# Reshaping a nanobody against a molybdopterin synthase sulfur carrier subunit

The starting design is a 122-residue nanobody modelled against the molybdopterin synthase sulfur carrier subunit of a Chloroflexota bacterium. All structures and binding effects here are computed by a model, not measured.

Target: MKVRVLYFAQLAEIVGLREEIFDLEPGATTGLLFRRIGIDHPGVGELKGSLRLALNCQFVNDSEPLSDGDEFALIPPVSGG

Starting design: EVQLQASGGGLVQAGGSLRLSCAASGSTDNIKAMAWYRQSPGKERELVAKSDAIRTYYADSVKGRFTISNDAAKNTVDLQMNSLKPEDTAVYYCNALTGLLVGGRLAYYRVWGQGTQVTVSS

Modelled complex:
């Protein structure tokens, strides 16, 4: 299945691109996808505790099942301090 | 479409050297970066080195021993592996990060080459 990953704000600069398509096995979760992102893009995995995850514009945790055509967003913290 | 051809793997004694090569063909104008990954038995694949237009990255486990180089004129990326250790034993994969319009939006995806076995004996 194919999932589109969206990198926002400073994450887009760390990764060097805004949108990436991942090809995943059936039954993959948001947690598995995040781990693969961290393998492909060093520095992203270290941000796990500070990032918000969204799937199709809804906030999710790292155990949400993925489906073909899903959009998975990595949202860094708002600059509040 | 991008196609990748990897070569250069083999068996070598610890302390030795190998050079891997990856040649890209097809729609190569859309390639943003090229990289080498490896996967040892029982482990997840890991990024070994990557190169884009101006920057290189190396995994900490290979810094100072491996060198990635590209030749834009030939659309190749090579990995020079020096001072090899038994823990470098793995199947090595090259890939290219290439652009595609999906639903009218530009997104990038990875195209993978065939793996090449590197075995480092003690």

Numbering runs sequentially along each chain, with no antibody scheme.

The nanobody's CDR3 lies along a target strand, where Y108 forms backbone hydrogen bonds with E19 and I21 and A107 rests against both. Also in CDR3, V102 meets the target's R4, R105 forms salt bridges with E19 and E71, R110 does so with E20 and D40, and L97 and Y108 touch L17.

Outside CDR3, the binder's K32 hydrogen-bonds to the backbone of target G16, while L47 and Y57 lean on target P42. Framework residues Y37 and E44 reach D40 and R35 in a target helix.

## 1. What does Y108→S + Y109→W do in CDR3?

This candidate scores far below the starting design. S108 still touches target L17 and keeps its backbone bond to I21, but loses the one to E19. W109, like the tyrosine before it, only grazes I21. The binder's A107 also lets go of E19, and K32 of G16. The strand pairing seems to loosen, though neither replacement can be blamed alone.

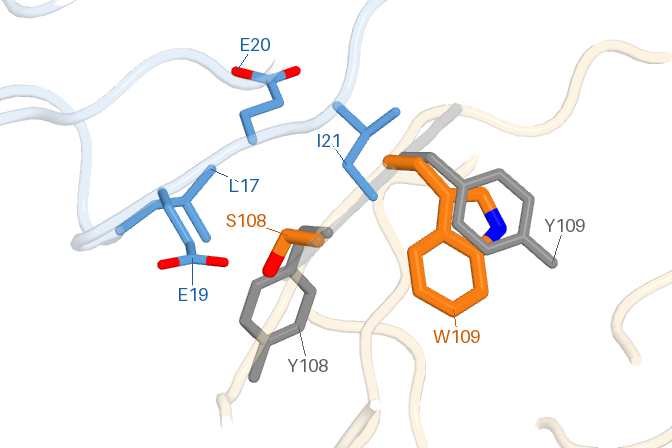
Y108→S + Y109→W near target L17, E19, E20 and I21, with old side chains gray, new ones orange and target residues blue. Only one of the repeated predictions is pictured each time, with dashes for its possible hydrogen bonds; the text counts only contacts that most of the models share.

## 2. How does I54→R fare in CDR2?

Predicted binding is essentially unchanged, so the starting design stays. Neither isoleucine nor arginine makes lasting contact with the target, which probably explains why such a different side chain matters so little.

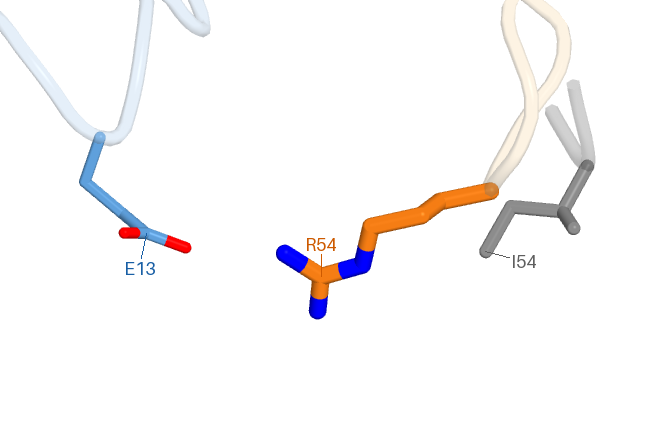
I54→R, shown with target E13.

## 3. What comes of Y57→N + V102→A?

The pair is predicted to impair binding. In CDR2, N57 gives up the tyrosine's contact with target P42. In CDR3, A102 keeps the backbone hydrogen bond to target R4 but no longer presses against that residue. Both replacements remove contact surface, and either could account for the decline.

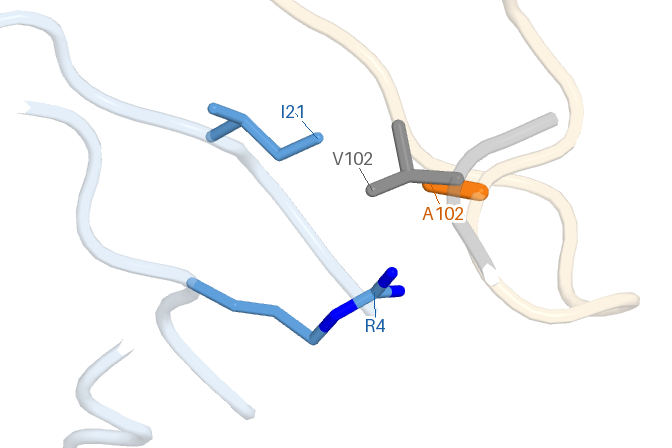
V102→A beside target R4 and I21.

## 4. Does L106→I make a difference?

The candidate is predicted to bind worse. L106 in CDR3 only brushes target E19, and I106 has no stable contact. Its neighbor R105 loses both its packing against target R4 and its salt bridge to E71. The binder's K32 releases G16, although K50 gains a bond to the target's D40 backbone. Isoleucine branches closer to the main chain than leucine, which may shift the loop.

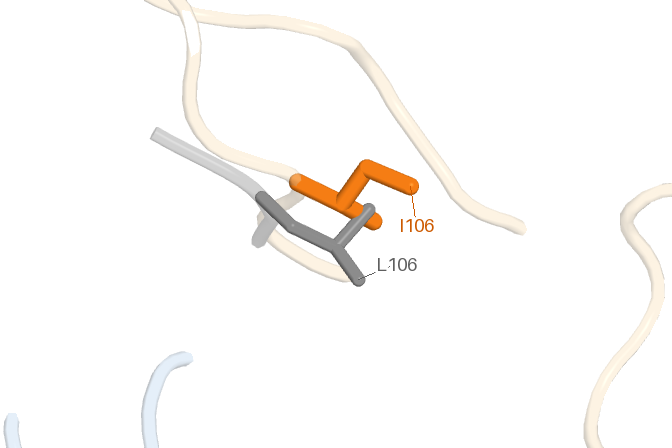
L106→I, with no target residue near enough to draw.

## 5. What happens with R110→H?

It scores below the starting design. Histidine still lies against target D40, but the CDR3 arginine's salt bridges to E20 and D40 become ordinary hydrogen bonds. A new bond from binder R55 to the backbone of target I14 does not make up the difference. A short, rigid, mostly neutral ring may fit this acidic pair less well than a long, flexible side chain.

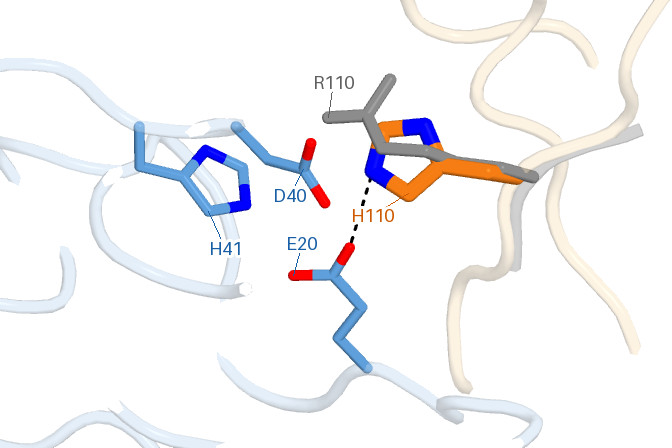
R110→H among target E20, D40 and H41.

## 6. Where does Y57→F leave the design?

It scores level with the starting design and is not kept. Phenylalanine sits on target P42 as tyrosine does, and binder K50 gains a bond to the target's D40 backbone. Aromatic faces pack well on proline, so the ring appears to supply this contact, with little need for the hydroxyl.

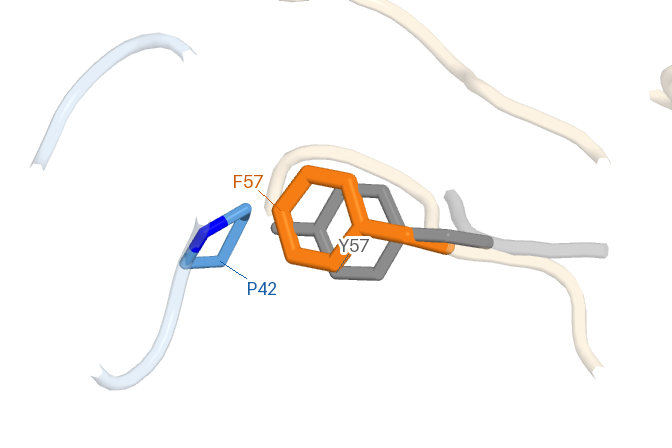
Y57→F against target P42.

## 7. What is the effect of V102→S?

This replacement is predicted to improve binding, and the candidate becomes the best design so far. Serine keeps the backbone hydrogen bond to target R4 and trades valine's nonpolar contact for a second hydrogen bond. A small hydroxyl plausibly suits arginine's polar groups better. Binder K50 also bonds to the target's D40 backbone, but that bond appears in candidates 4 and 6 without any gain.

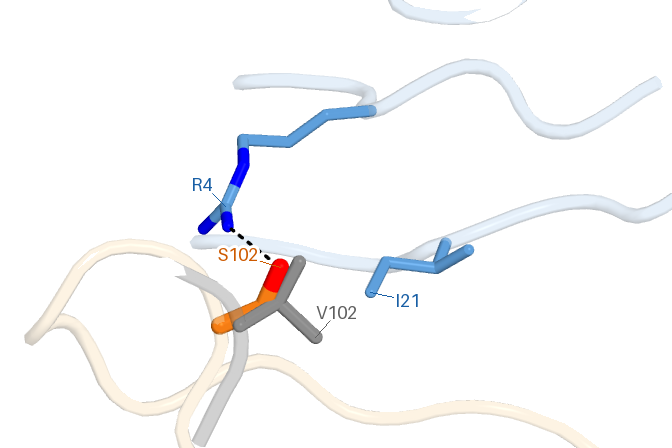
V102→S beside target R4 and I21.

## 8. How does A33→S + R110→Q compare?

The pair scores about the same as the best design so far and is not carried forward. CDR1 position 33 stays clear of the target. Q110 replaces the salt bridges to target E20 and D40 with hydrogen bonds, while binder K32 settles against G16 and K50 bonds to H41. A flexible, neutral donor may therefore serve at 110, although the accompanying changes could mask a cost.

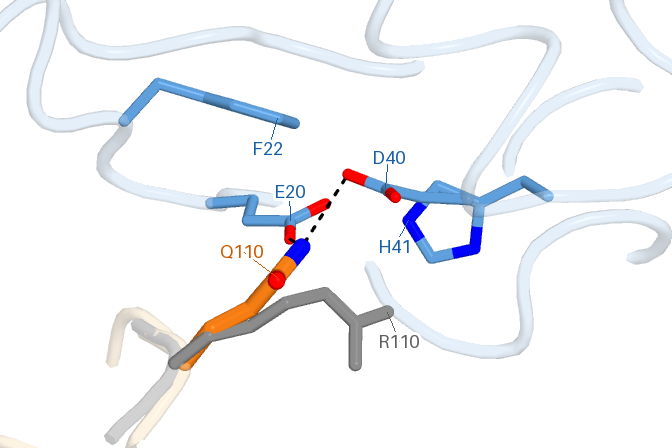
R110→Q with target E20, F22, D40 and H41.

## 9. What follows from R110→Y?

The candidate is predicted to bind far worse. The model finds no reliable arrangement for the complex, so the new contacts cannot be read. Tyrosine removes the charge that pairs with target E20 and D40, but so does glutamine, which suggests that the bulky, rigid ring is the greater problem.

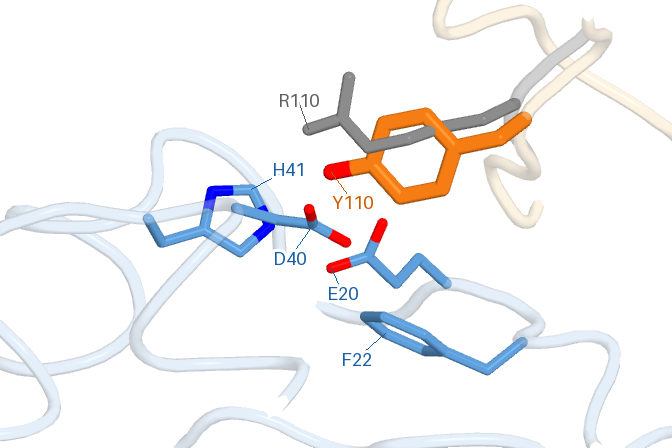
R110→Y with target E20, F22, D40 and H41.

## 10. What does Y57→I + Y109→K bring?

The result scores far below the best design so far. I57 loses contact with target P42. K109 exchanges a faint touch on target I21 for a salt bridge with D23, but also sits close to the positive K2. The lost ring contact, charge repulsion or both may outweigh the new salt bridge.

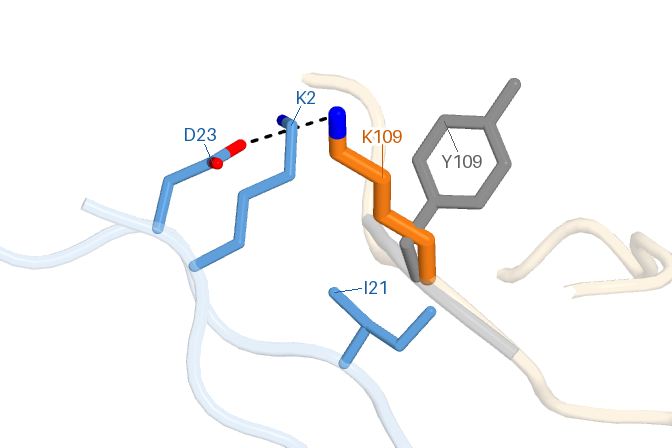
Y109→K near target K2, I21 and D23.

## 11. How does L100→V + L101→I turn out?

This pair is predicted to bind better and joins S102 in the best design so far. Neither CDR3 leucine holds a contact with the target. Afterward, V100 just grazes target I21 and I101 remains free, so the contacts do not explain the gain. Side chains that branch near the backbone might steady the loop, but the two effects cannot be separated.

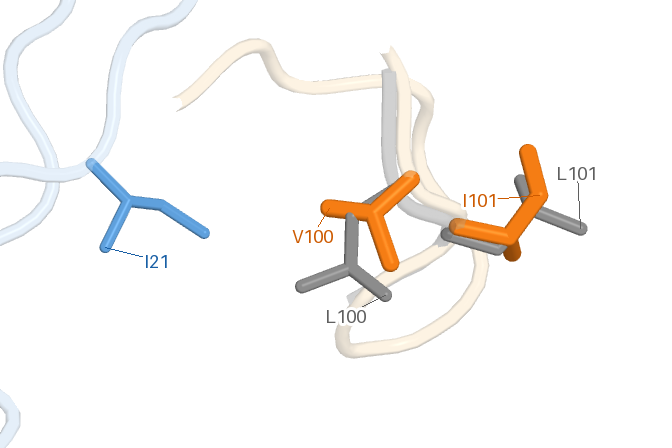
L100→V + L101→I near target I21.

## 12. What is the result of Y57→H + A107→Y?

Together they are predicted to impair binding severely, and the model cannot place the nanobody with confidence. Before the change, Y57 rests on target P42 and the small A107 fits against E19 and I21. Tyrosine at 107 could crowd the paired strands, although H57 may also contribute.

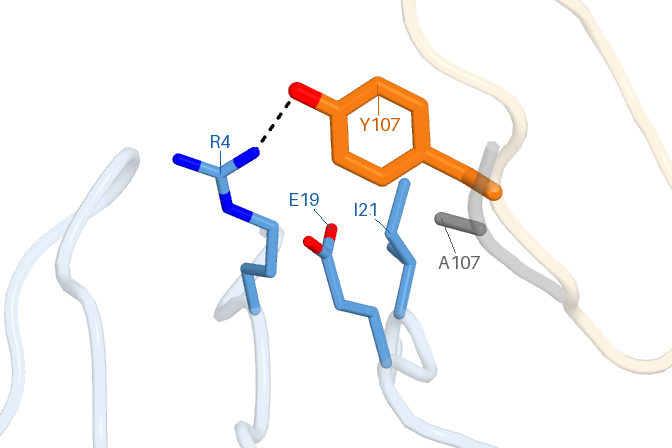
A107→Y with target R4, E19 and I21.

## 13. What does Y57→V + R105→S change?

The candidate scores far below the best design so far. V57 still touches target P42. R105, despite lying near the positive R4, packs against R4 and E19 and forms salt bridges with E19 and E71, whereas serine keeps only a hydrogen bond to E19. Losing that network is the likelier cause, though it is not tested alone.

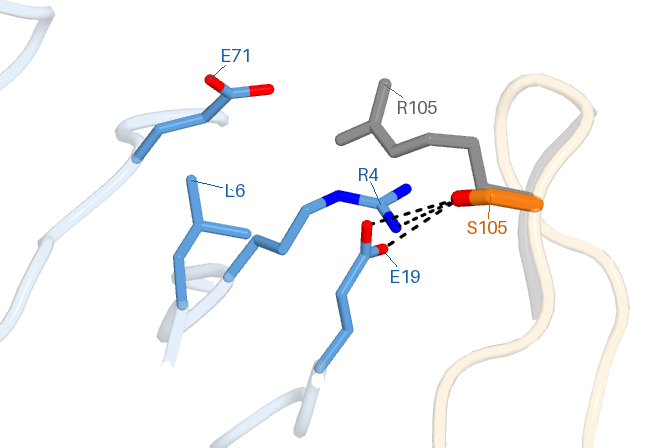
R105→S among target R4, L6, E19 and E71.

## 14. How does Y57→F + Y108→W perform?

It is predicted to bind worse. F57 stays on target P42, and W108 preserves the contact with L17 and both backbone bonds to E19 and I21. The binder's Y109 now packs against I21, but K32 loses its bond to G16. Since Y57→F alone is neutral in the starting design, the larger tryptophan is the more probable culprit.

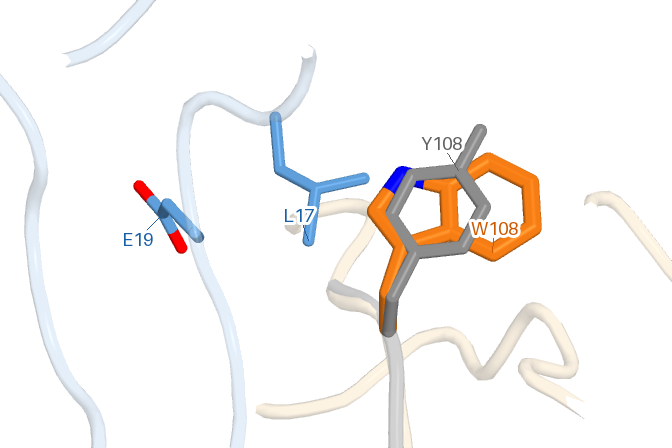
Y108→W beside target L17 and E19.

## 15. What happens with Y108→R + R110→Q?

This candidate scores far below the best design so far. R108 lies against target L17 and E20 but loses the backbone bond to E19, and Q110 offers E20 and D40 hydrogen bonds in place of salt bridges. Further along CDR3, S102 loses its backbone bond to R4, and R105 its packing on E19 and salt bridge to E71. Q110 is tolerated in candidate 8, which points toward R108 unsettling the strand.

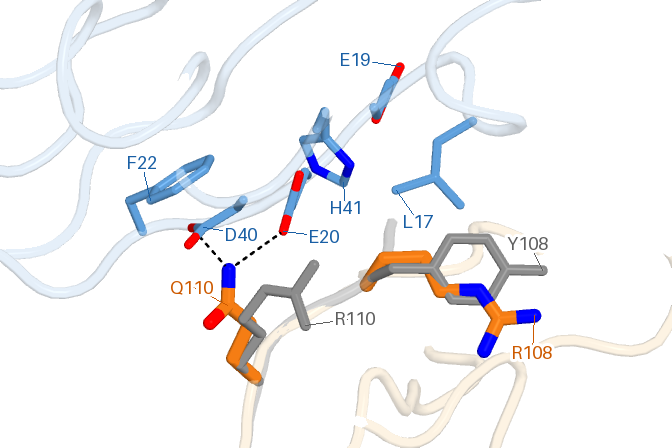
Y108→R + R110→Q with target L17, E19, E20, F22, D40 and H41.

## 16. What is the effect of Y57→K?

Lysine is predicted to impair binding, so Y57 stays. K57 makes no lasting contact with the target, leaving P42 without its aromatic partner. As a single replacement, it supports the inference that this ring contact contributes to the interface.

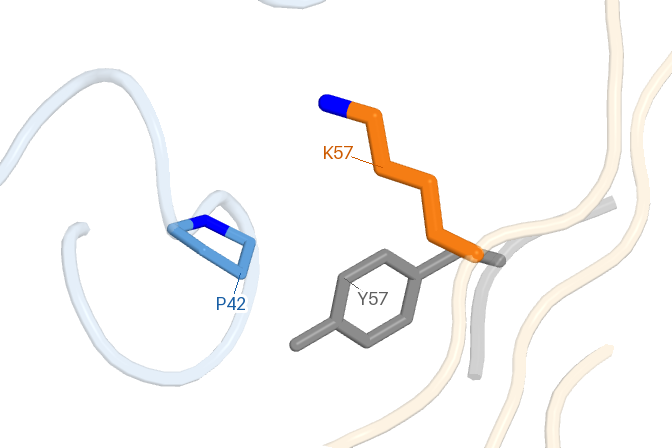
Y57→K near target P42.

## Which design comes out ahead?

Candidate 11 is the best overall, carrying L100→V + L101→I + V102→S. It scores far above the starting design, and its interface is predicted with confidence.

Final design: EVQLQASGGGLVQAGGSLRLSCAASGSTDNIKAMAWYRQSPGKERELVAKSDAIRTYYADSVKGRFTISNDAAKNTVDLQMNSLKPEDTAVYYCNALTGVISGGRLAYYRVWGQGTQVTVSS

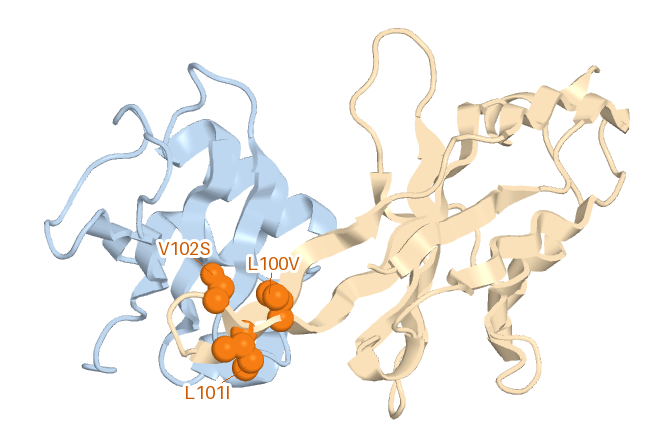
The final complex, with the target pale blue, the binder pale orange and the changed side chains as orange spheres.

## What does this target want from a binder?

The predictions favor a CDR3 that pairs its backbone with target E19 and I21, with tyrosine at binder position 108 against L17 and probably a small residue at 107. Around that strand, they favor serine at 102 to hydrogen-bond with target R4 and arginine at 105 to bridge E19 and E71. Position 110 seems to need a flexible hydrogen-bond donor for target E20 and D40, either arginine or possibly glutamine.

Target P42 is best served by tyrosine or phenylalanine at binder position 57. The final model also retains the bonds from binder K32, Y37 and E44 to target G16, D40 and R35, and the packing of L47 on P42 and L97 on L17, though none of these binder residues is varied.

The predictions argue against rings at 110, lysine at 57 and, less directly, bulk at 107, a short side chain at 105 or replacing Y108. Even positions that hardly meet the target matter: valine and isoleucine together are favored at 100 and 101, while leucine is preferred to isoleucine at 106.